The target is a DUF6504 domain-containing protein from Bacillota, and the sequence used here may be a single domain of it. The binder is a nanobody (VHH), numbered sequentially along its chain rather than by an antibody scheme.

Target sequence: MRLVDRPISVAAPGGRPAAFTWRGRTLTVGAVLEVWADTGEWWRGEPEKIFYRLTAAGGLYELYFEPSSAGWHLYKVYD

Starting nanobody: QVQLQESGGGLVQAGGSLRLSCAASGSDFSENIMGWYRQAPGKQREFVAISMWDRDLTAGSVKGRFTISRDNAKNTVYLQMNSLEPEDTAVYYCNVQIGFINYWGQGTQVTVSA

Predicted structure:
């Protein structure tokens, strides 16, 4: 497992990730395995981030949506 | 072409209420992430509320006072703002995510006087 925590582009119809870009390639999400909320900088009034553990291209990934930026991050890549 | 039209802003006294609307056009936006952000003069734009398919998210500073809702048949998202305070004064922007792209409205001014 590698911690990445880098901005990425995600297509999320219905708020559910369906595809994302990584290393110049678009990977299609196979299954979303878990969804959970986790704390950001709550002491500064920031909302929780929404994390997704999912499969894509035979791999396992964790993404999160960051409400403060209206953006997505690739959080972890699992081997 | 995606277009977002905000309305409902204005001047209100502290303790008052306003309801913002954002109508989206250009395609069917049902089930897209839609939300509200705001920017006060000299400050960075900040998150207010977002409507997702399985949950709504609300910034801690407005939780309990502001409520997001949506009408998917009209491609419209609303922000009900209650117990308004002078620090809520800002331009409020609508946001929708379609595909890989965030779209933003032109903004509507909300001014809360003491």
């Amino acid at each position: 497992m590698r911690l990445v925590d880098r901005p990425i582009s995600v297509a999320a119809p219905g708020g559910r990730p369906a595809a994302f870009t990584w290393r110049g390639r678009t990977l299609t999400v196979g299954a979303v395995l878990e969804v959970w909320a986790d704390t950001g900088e709550w002491w500064r009034g920031e909302p929780e981030k929404i994390f997704y553990r999912l499969t894509a291209a035979g791999g396992l990934y964790e993404l999160y949506f960051e409400p403060s930026s209206a953006g997505w991050h690739l959080y972890k890549v699992y081997d | 072409q995606v277009q977002l039209q905000e309305s409902g802003g204005g001047l209100v006294q502290a303790g008052g209420s306003l309801r913002l609307s954002c109508a989206a056009s250009g395609s069917d936006f049902s089930e897209n992430i839609m939300g509200w952000y705001r920017q006060a003069p000299g400050k960075q734009r900040e998150f207010v509320a977002i409507s997702m398919w399985d949950r709504d998210l609300t910034a801690g500073s407005v939780k309990g006072r502001f409520t997001i809702s949506r009408d998917n048949a009209k491609n419209t998202v609303y922000l009900q703002m209650n117990s308004l305070e002078p620090e809520d004064t800002a331009v409020y922007y609508c946001n929708v995510q379609i595909g890989f792209i965030n779209y933003w409205g032109q903004g509507t001014q909300v001014t809360v006087s003491a």

The site spans target strands that carry S9 to A11, A19, F20, V35 to A37, I50, F65, A70 and W72. Bordering them are a loop from A12 to G15, another holding P47 and E48, and a helical turn at P67 and S68. This largely nonpolar surface is met by all three of the nanobody's CDR loops and part of its framework. Every structure and outcome described here is a computational prediction, and none comes from a binding experiment.

Trial 1 makes R55F in CDR2, which is predicted to improve binding over the starting design. The arginine only grazes the target's V35, A37 and I50, and the phenylalanine holds no consistent contact in this model, so the contacts do not explain the gain. Removing a charge from beside a nonpolar patch may help. The variant becomes the running best.

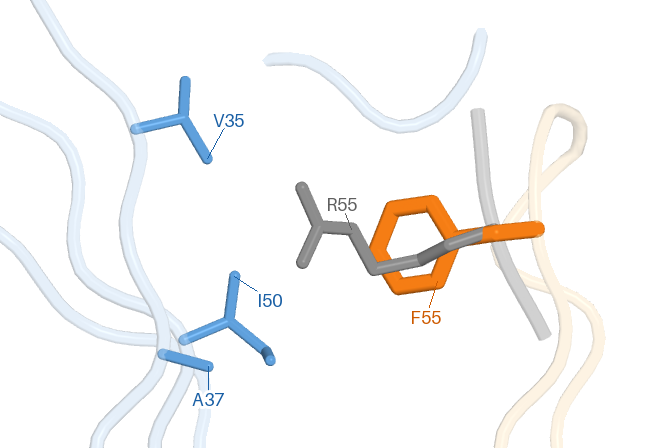
R55F beside the target's V35, A37 and I50, with the old side chain in gray, the new one in orange and target residues in blue. Each close-up shows one of several predicted models, with close polar atoms joined by dashes; a bond that most other predictions lack is treated as absent in the text.

Trial 2, W53G/I98V, comes out level with the running best in the prediction and is not kept. The binder's W53 rests against the target's G14, which glycine hardly reaches, while the binder's M52 gains a backbone hydrogen bond to target G15. Position 98 in CDR3 stays off the target with either side chain. The tryptophan seems dispensable, although the new bond could be offsetting its loss.

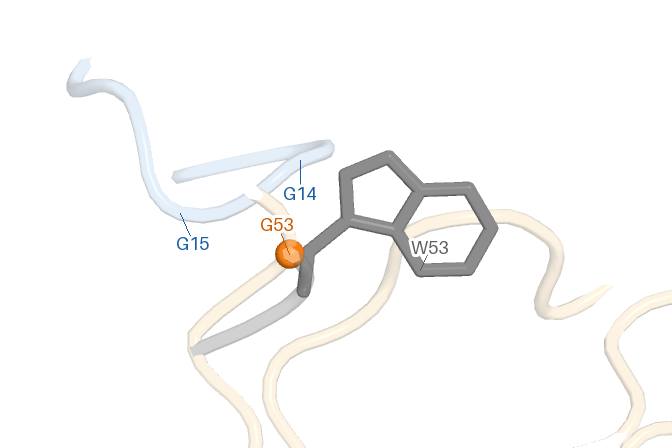
W53G with the target's G14 and G15.

In trial 3, I50T/M52I, the modelled interface improves, and both CDR2 substitutions are carried forward. The binder's T50 keeps the contact with target F65 but gives up P67. Its I52 lies against both F65 and W72 of the target, where methionine reached only F65.

The surrounding binder residues shift too: I33 gains target F65, F47 gains target P47, and W53 trades target G14 for V35. The binder's Y37 loses its hydrogen bond to the backbone of target A70, and its F100 slips off target F20. A branched aliphatic side chain fitted against the aromatic rings is a plausible source of the gain, but neither substitution is tested alone.

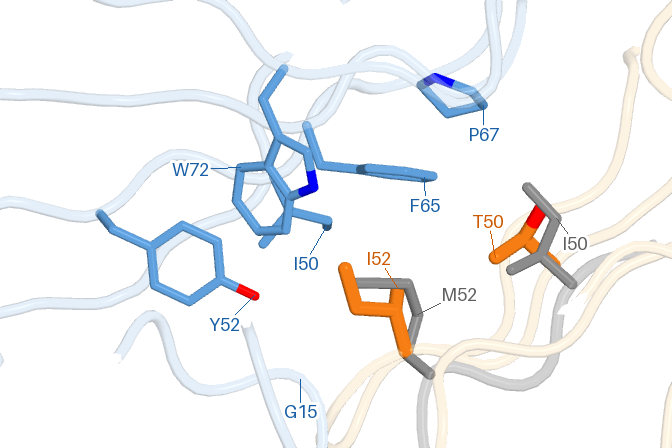
I50T/M52I near the target's I50, F65, P67 and W72.

Trial 4 introduces E31D in CDR1, which is predicted to be tolerated without benefit, so the running best stands. Both residues form a backbone hydrogen bond with the target's G14, and aspartate also nestles against it. A bond between backbones need not depend on side-chain length, which may explain the indifference.

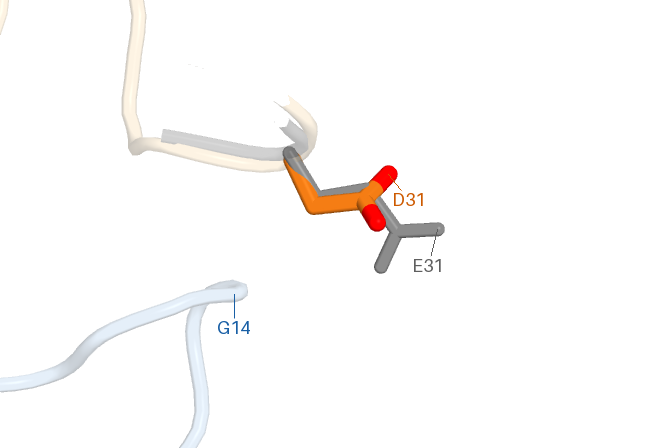
E31D with the target's G14.

Trial 5, I101N, is expected to leave affinity essentially unchanged and is not adopted. Neither isoleucine nor asparagine at this CDR3 position engages the target, consistent with a side chain that can be nonpolar or polar at little cost.

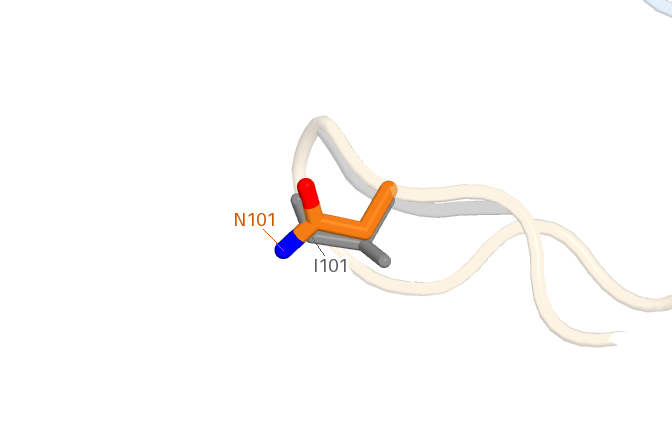
I101N, with no target residue near enough to be drawn.

Trial 6 combines I33T/I52F/G99S and is predicted to be severely damaging. The variant cannot be placed on the target with confidence, so its contacts are unknown. In the running best, the binder's I33 and I52 both lean on target F65 and W72, with I33 also reaching G15, while G99 skims target V10 to A12. Making one isoleucine smaller and polar and the other bulkier may disrupt their shared fit, and serine may restrict CDR3. The effects cannot be separated, and the variant is discarded.

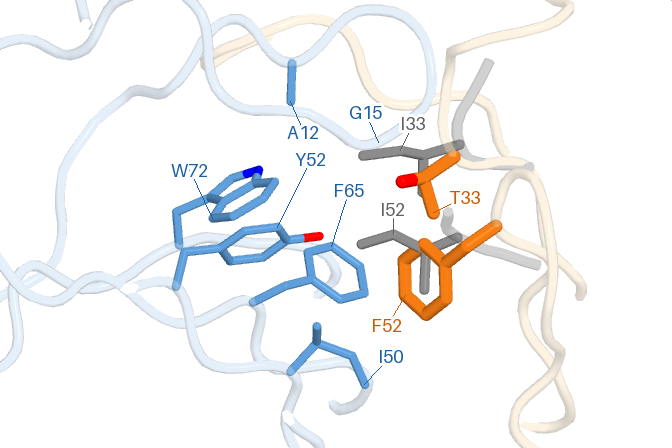
I33T and I52F, laid onto the earlier design's pose, near the target's G15, I50, F65 and W72.

With trial 7, T50I/F55Q, the modelled interface deteriorates sharply, and neither substitution is kept. In the running best, the binder's F55 now lies across the target's V35, W36, A37 and I50, whereas glutamine merely brushes that I50. Binder position 50 touches target F65 either way. The binder's I33 and I52 both lose target W72, though I52 picks up target I50, and its F47 loses target P47.

Together with trial 1, this suggests that the patch prefers an aromatic ring to a long polar side chain. Restoring isoleucine at binder position 50 may also contribute to the decline.

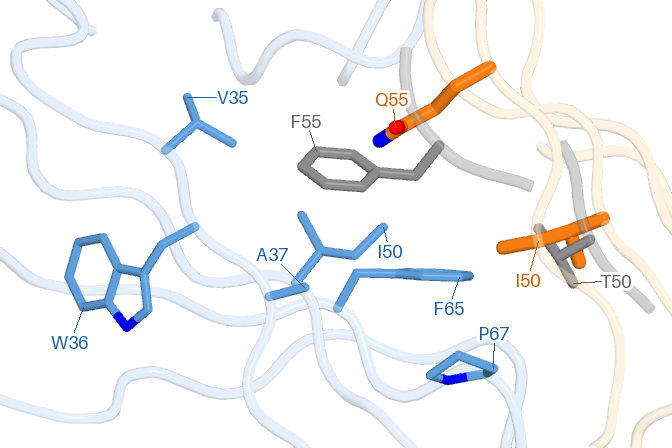
T50I/F55Q among the target's V35, W36, A37, I50, F65 and P67.

Trial 8, I33L/F100L, comes out far behind in the prediction and is dropped. Leucine at binder position 33 retains target F65 but loses G15 and W72. In CDR3, L100 still covers the target's S9 to A11 but falls short of A19, which phenylalanine reaches. The binder's W53 also loses target G15. Both substitutions remain hydrophobic, so shape and reach probably matter here, though either could account for most of the loss.

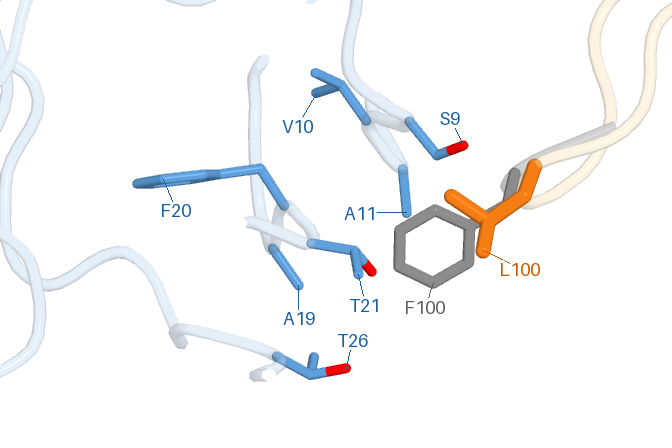
F100L with the target's S9, V10, A11, A19 and F20.

Trial 9 places L57W in CDR2, which is expected to reduce affinity greatly. Leucine sits against the target's E48 and I50. Tryptophan leaves that I50, touches A37, E48 and P67, and forms a hydrogen bond to E48. Elsewhere, the binder's E31 gains contact with target G14 and a backbone bond to G15, and its F47 moves from target P47 to S68.

At the same time, the binder's I52 loses target W72 and its F55 loses target W36. The large ring appears to win new contacts by displacing its neighbors from more valuable ones. The running best keeps L57.

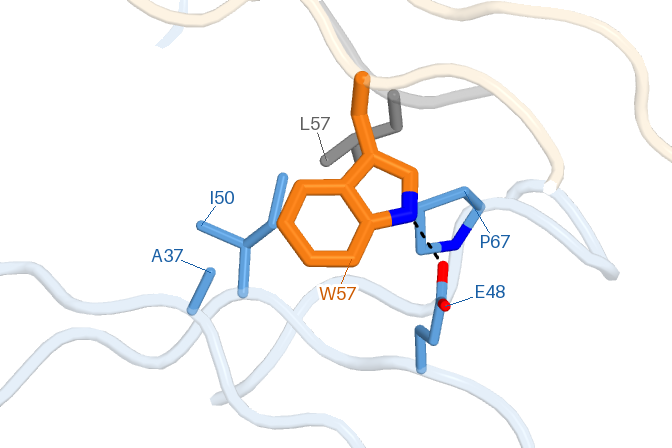
L57W with the target's A37, E48, I50 and P67.

Trial 10, I52P/N95H/F100Y, is predicted to impair binding heavily and is set aside. Proline at binder position 52 leaves target F65 and W72 for target I50. The binder's H95 meets target A70 more fully than asparagine did, but its Y37 loses that residue, and its F47 loses target P47. Tyrosine at position 100, like leucine before it, covers target S9 to A11 and misses A19. Proline may distort CDR2 and the tyrosine hydroxyl may fit poorly, but no single cause is isolated.

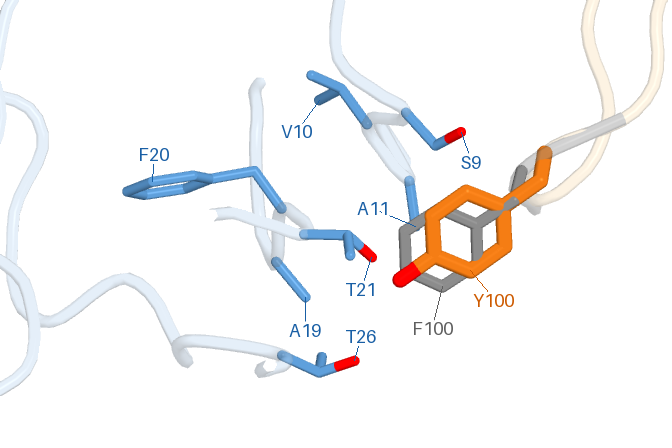
F100Y with the target's S9, V10, A11, A19 and F20.

Trial 11 tests G99F, which is predicted to be damaging and is not retained. Glycine and phenylalanine both make only glancing contact with the target's V10 to A12, so the contacts offer no explanation. CDR3 may need glycine's backbone freedom next to F100.

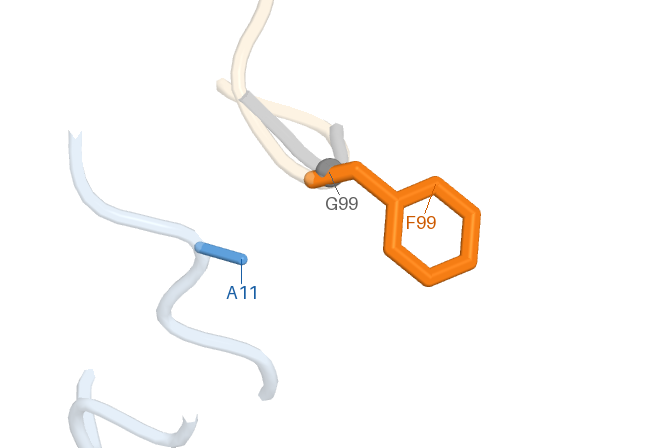
G99F beside the target's A11.

Trial 12, M34A/W53G/D56I, comes out ahead in the prediction and becomes the running best. Binder positions 34 and 56 have no lasting contact with the target before or after. W53 had rested on the target's G15, R16 and V35, while glycine only skirts G14 and G15. The binder's E31 also loses its backbone bond to target G14, and its I33 loses target G15.

These losses do not account for a gain, which might instead arise from how the binder's loops settle. W53G was part of a neutral pair in trial 2, and none of the three substitutions can be credited individually.

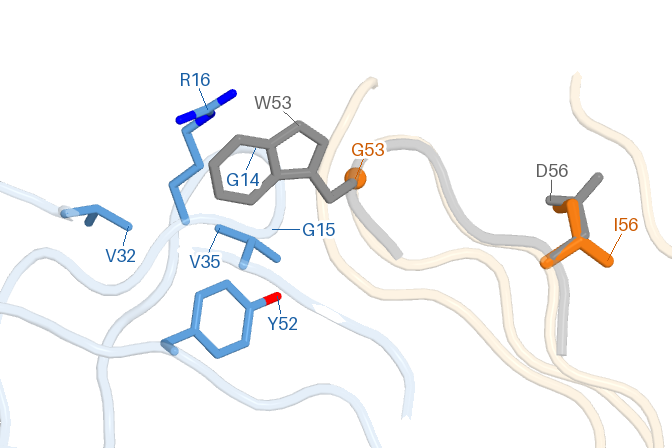
W53G and D56I near the target's G14, G15, R16 and V35.

Trial 13, E31L/I52A, is expected to reduce affinity, and the running best is unchanged. Binder position 31 stays marginal, with leucine just brushing target G14. Alanine at 52 gives up the target's F65 and W72 and only grazes its G15 and I50. The binder's N32 gains target A12 and P13 and a backbone bond to G15, but its Q97 loses the bond to the backbone of target V10. Alanine is probably too short to reach the aromatic rings, although E31L may share responsibility.

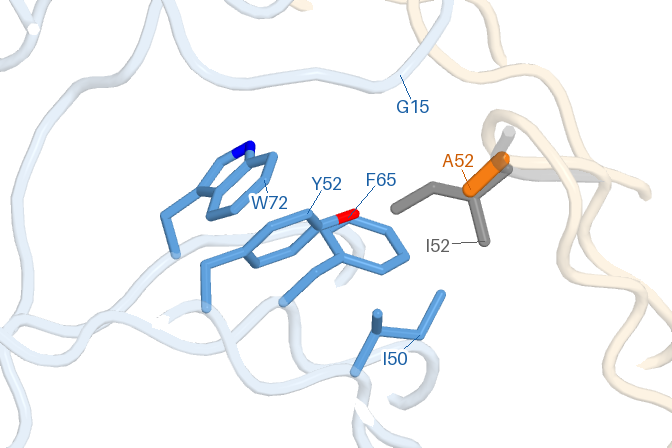
I52A near the target's G15, I50, F65 and W72.

Trial 14 brings in L57I/T58Y/I101N, which is predicted to be tolerated but no better, and is not carried forward. The binder's I57 keeps target I50 and P67, both touched by leucine in the running best, and lets go of E48. Y58 comes lightly against target P47, where threonine made no lasting contact, and N101 again stays clear. The binder's F47 gains target S68, and its T50 gains target P67. Isoleucine may fit where tryptophan did not because it is the same size as leucine.

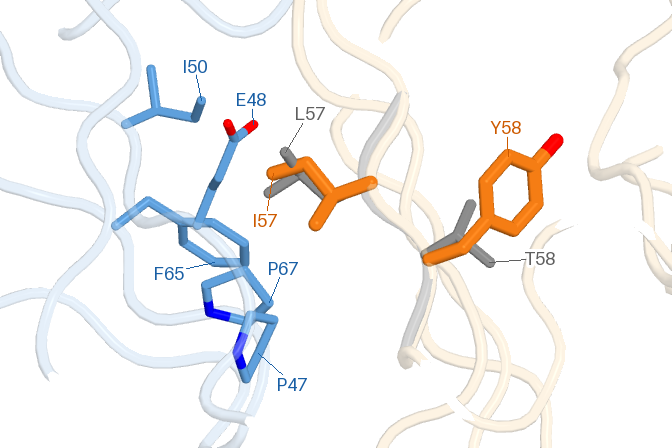
L57I/T58Y with the target's P47, E48, I50 and P67.

Trial 15 applies E31D to the current running best, and the modelled interface neither improves nor deteriorates. Both acidic residues sit at the fringe of the target's G14 and G15, and the binder's I33 regains G15. As in trial 4, side-chain length seems to matter little here, and E31 stays.

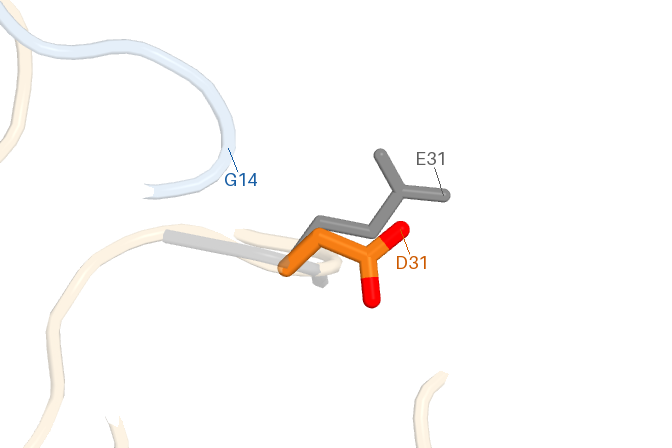
E31D beside the target's G14.

Trial 16, E31D/D54E/L57I, comes out about even in the prediction and is not kept. The binder's D31 settles against target G14 and forms a backbone hydrogen bond with G15, while position 54 remains off the target. I57 again keeps target I50 and P67 without E48, and the binder's F47 and T50 again gain target S68 and P67, respectively. These added peripheral contacts bring no evident net benefit.

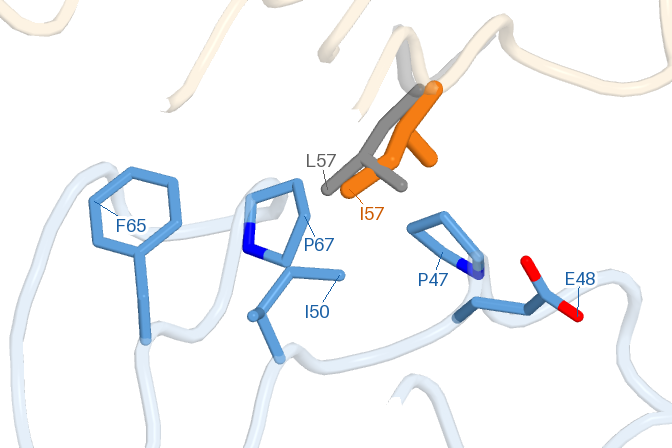
L57I with the target's E48, I50 and P67.

The best design overall is the one from trial 12, carrying M34A/I50T/M52I/W53G/R55F/D56I. It comes out far ahead of the starting nanobody in the prediction, and its interface is modelled with confidence.

Final nanobody: QVQLQESGGGLVQAGGSLRLSCAASGSDFSENIAGWYRQAPGKQREFVATSIGDFILTAGSVKGRFTISRDNAKNTVYLQMNSLEPEDTAVYYCNVQIGFINYWGQGTQVTVSA

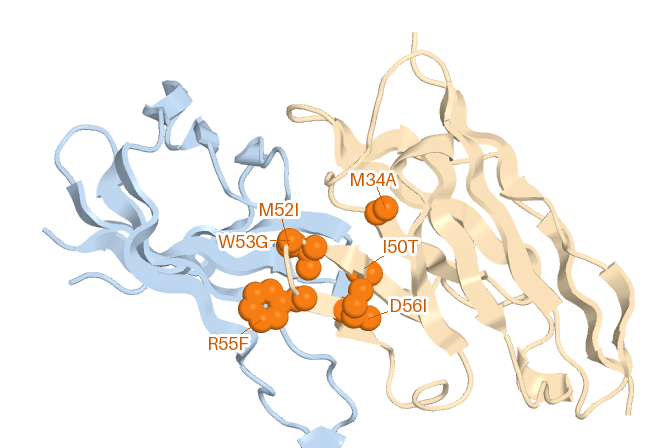
The whole final complex, with the target in pale blue, the binder in pale orange and the side chains that differ from the start as orange spheres.

Against this target, the predictions favor closely fitted nonpolar side chains. They favor isoleucines at binder positions 33 and 52 against the target's F65 and W72, with T50 alongside on F65. Phenylalanine suits position 55, over target V35 to A37 and I50, and position 100, over target S9 to A11, A19 and F20. The evidence for 33, 50, 52 and 100 comes only from combined substitutions. Position 57 is best served by leucine or isoleucine, against target I50 and P67.

The favored design also keeps hydrogen bonds from binder Q97 to the target's V10 backbone and W72, from binder Y37 to the target's P67 backbone, and from binder N102 to the target's A70 backbone. Its framework Y37 and W104 rest on target A70, and its F47 on target P47 and P67. These binder residues were never substituted, so their importance is inferred from contacts alone.

The predictions leave room for aspartate at 31, glycine at 53 and asparagine at 101, and give little reward for extra contact with the target's G14 and G15. They argue against tryptophan at 57, phenylalanine in place of G99, long polar side chains at 55, and changes that pull the binder away from the target's F65 and W72.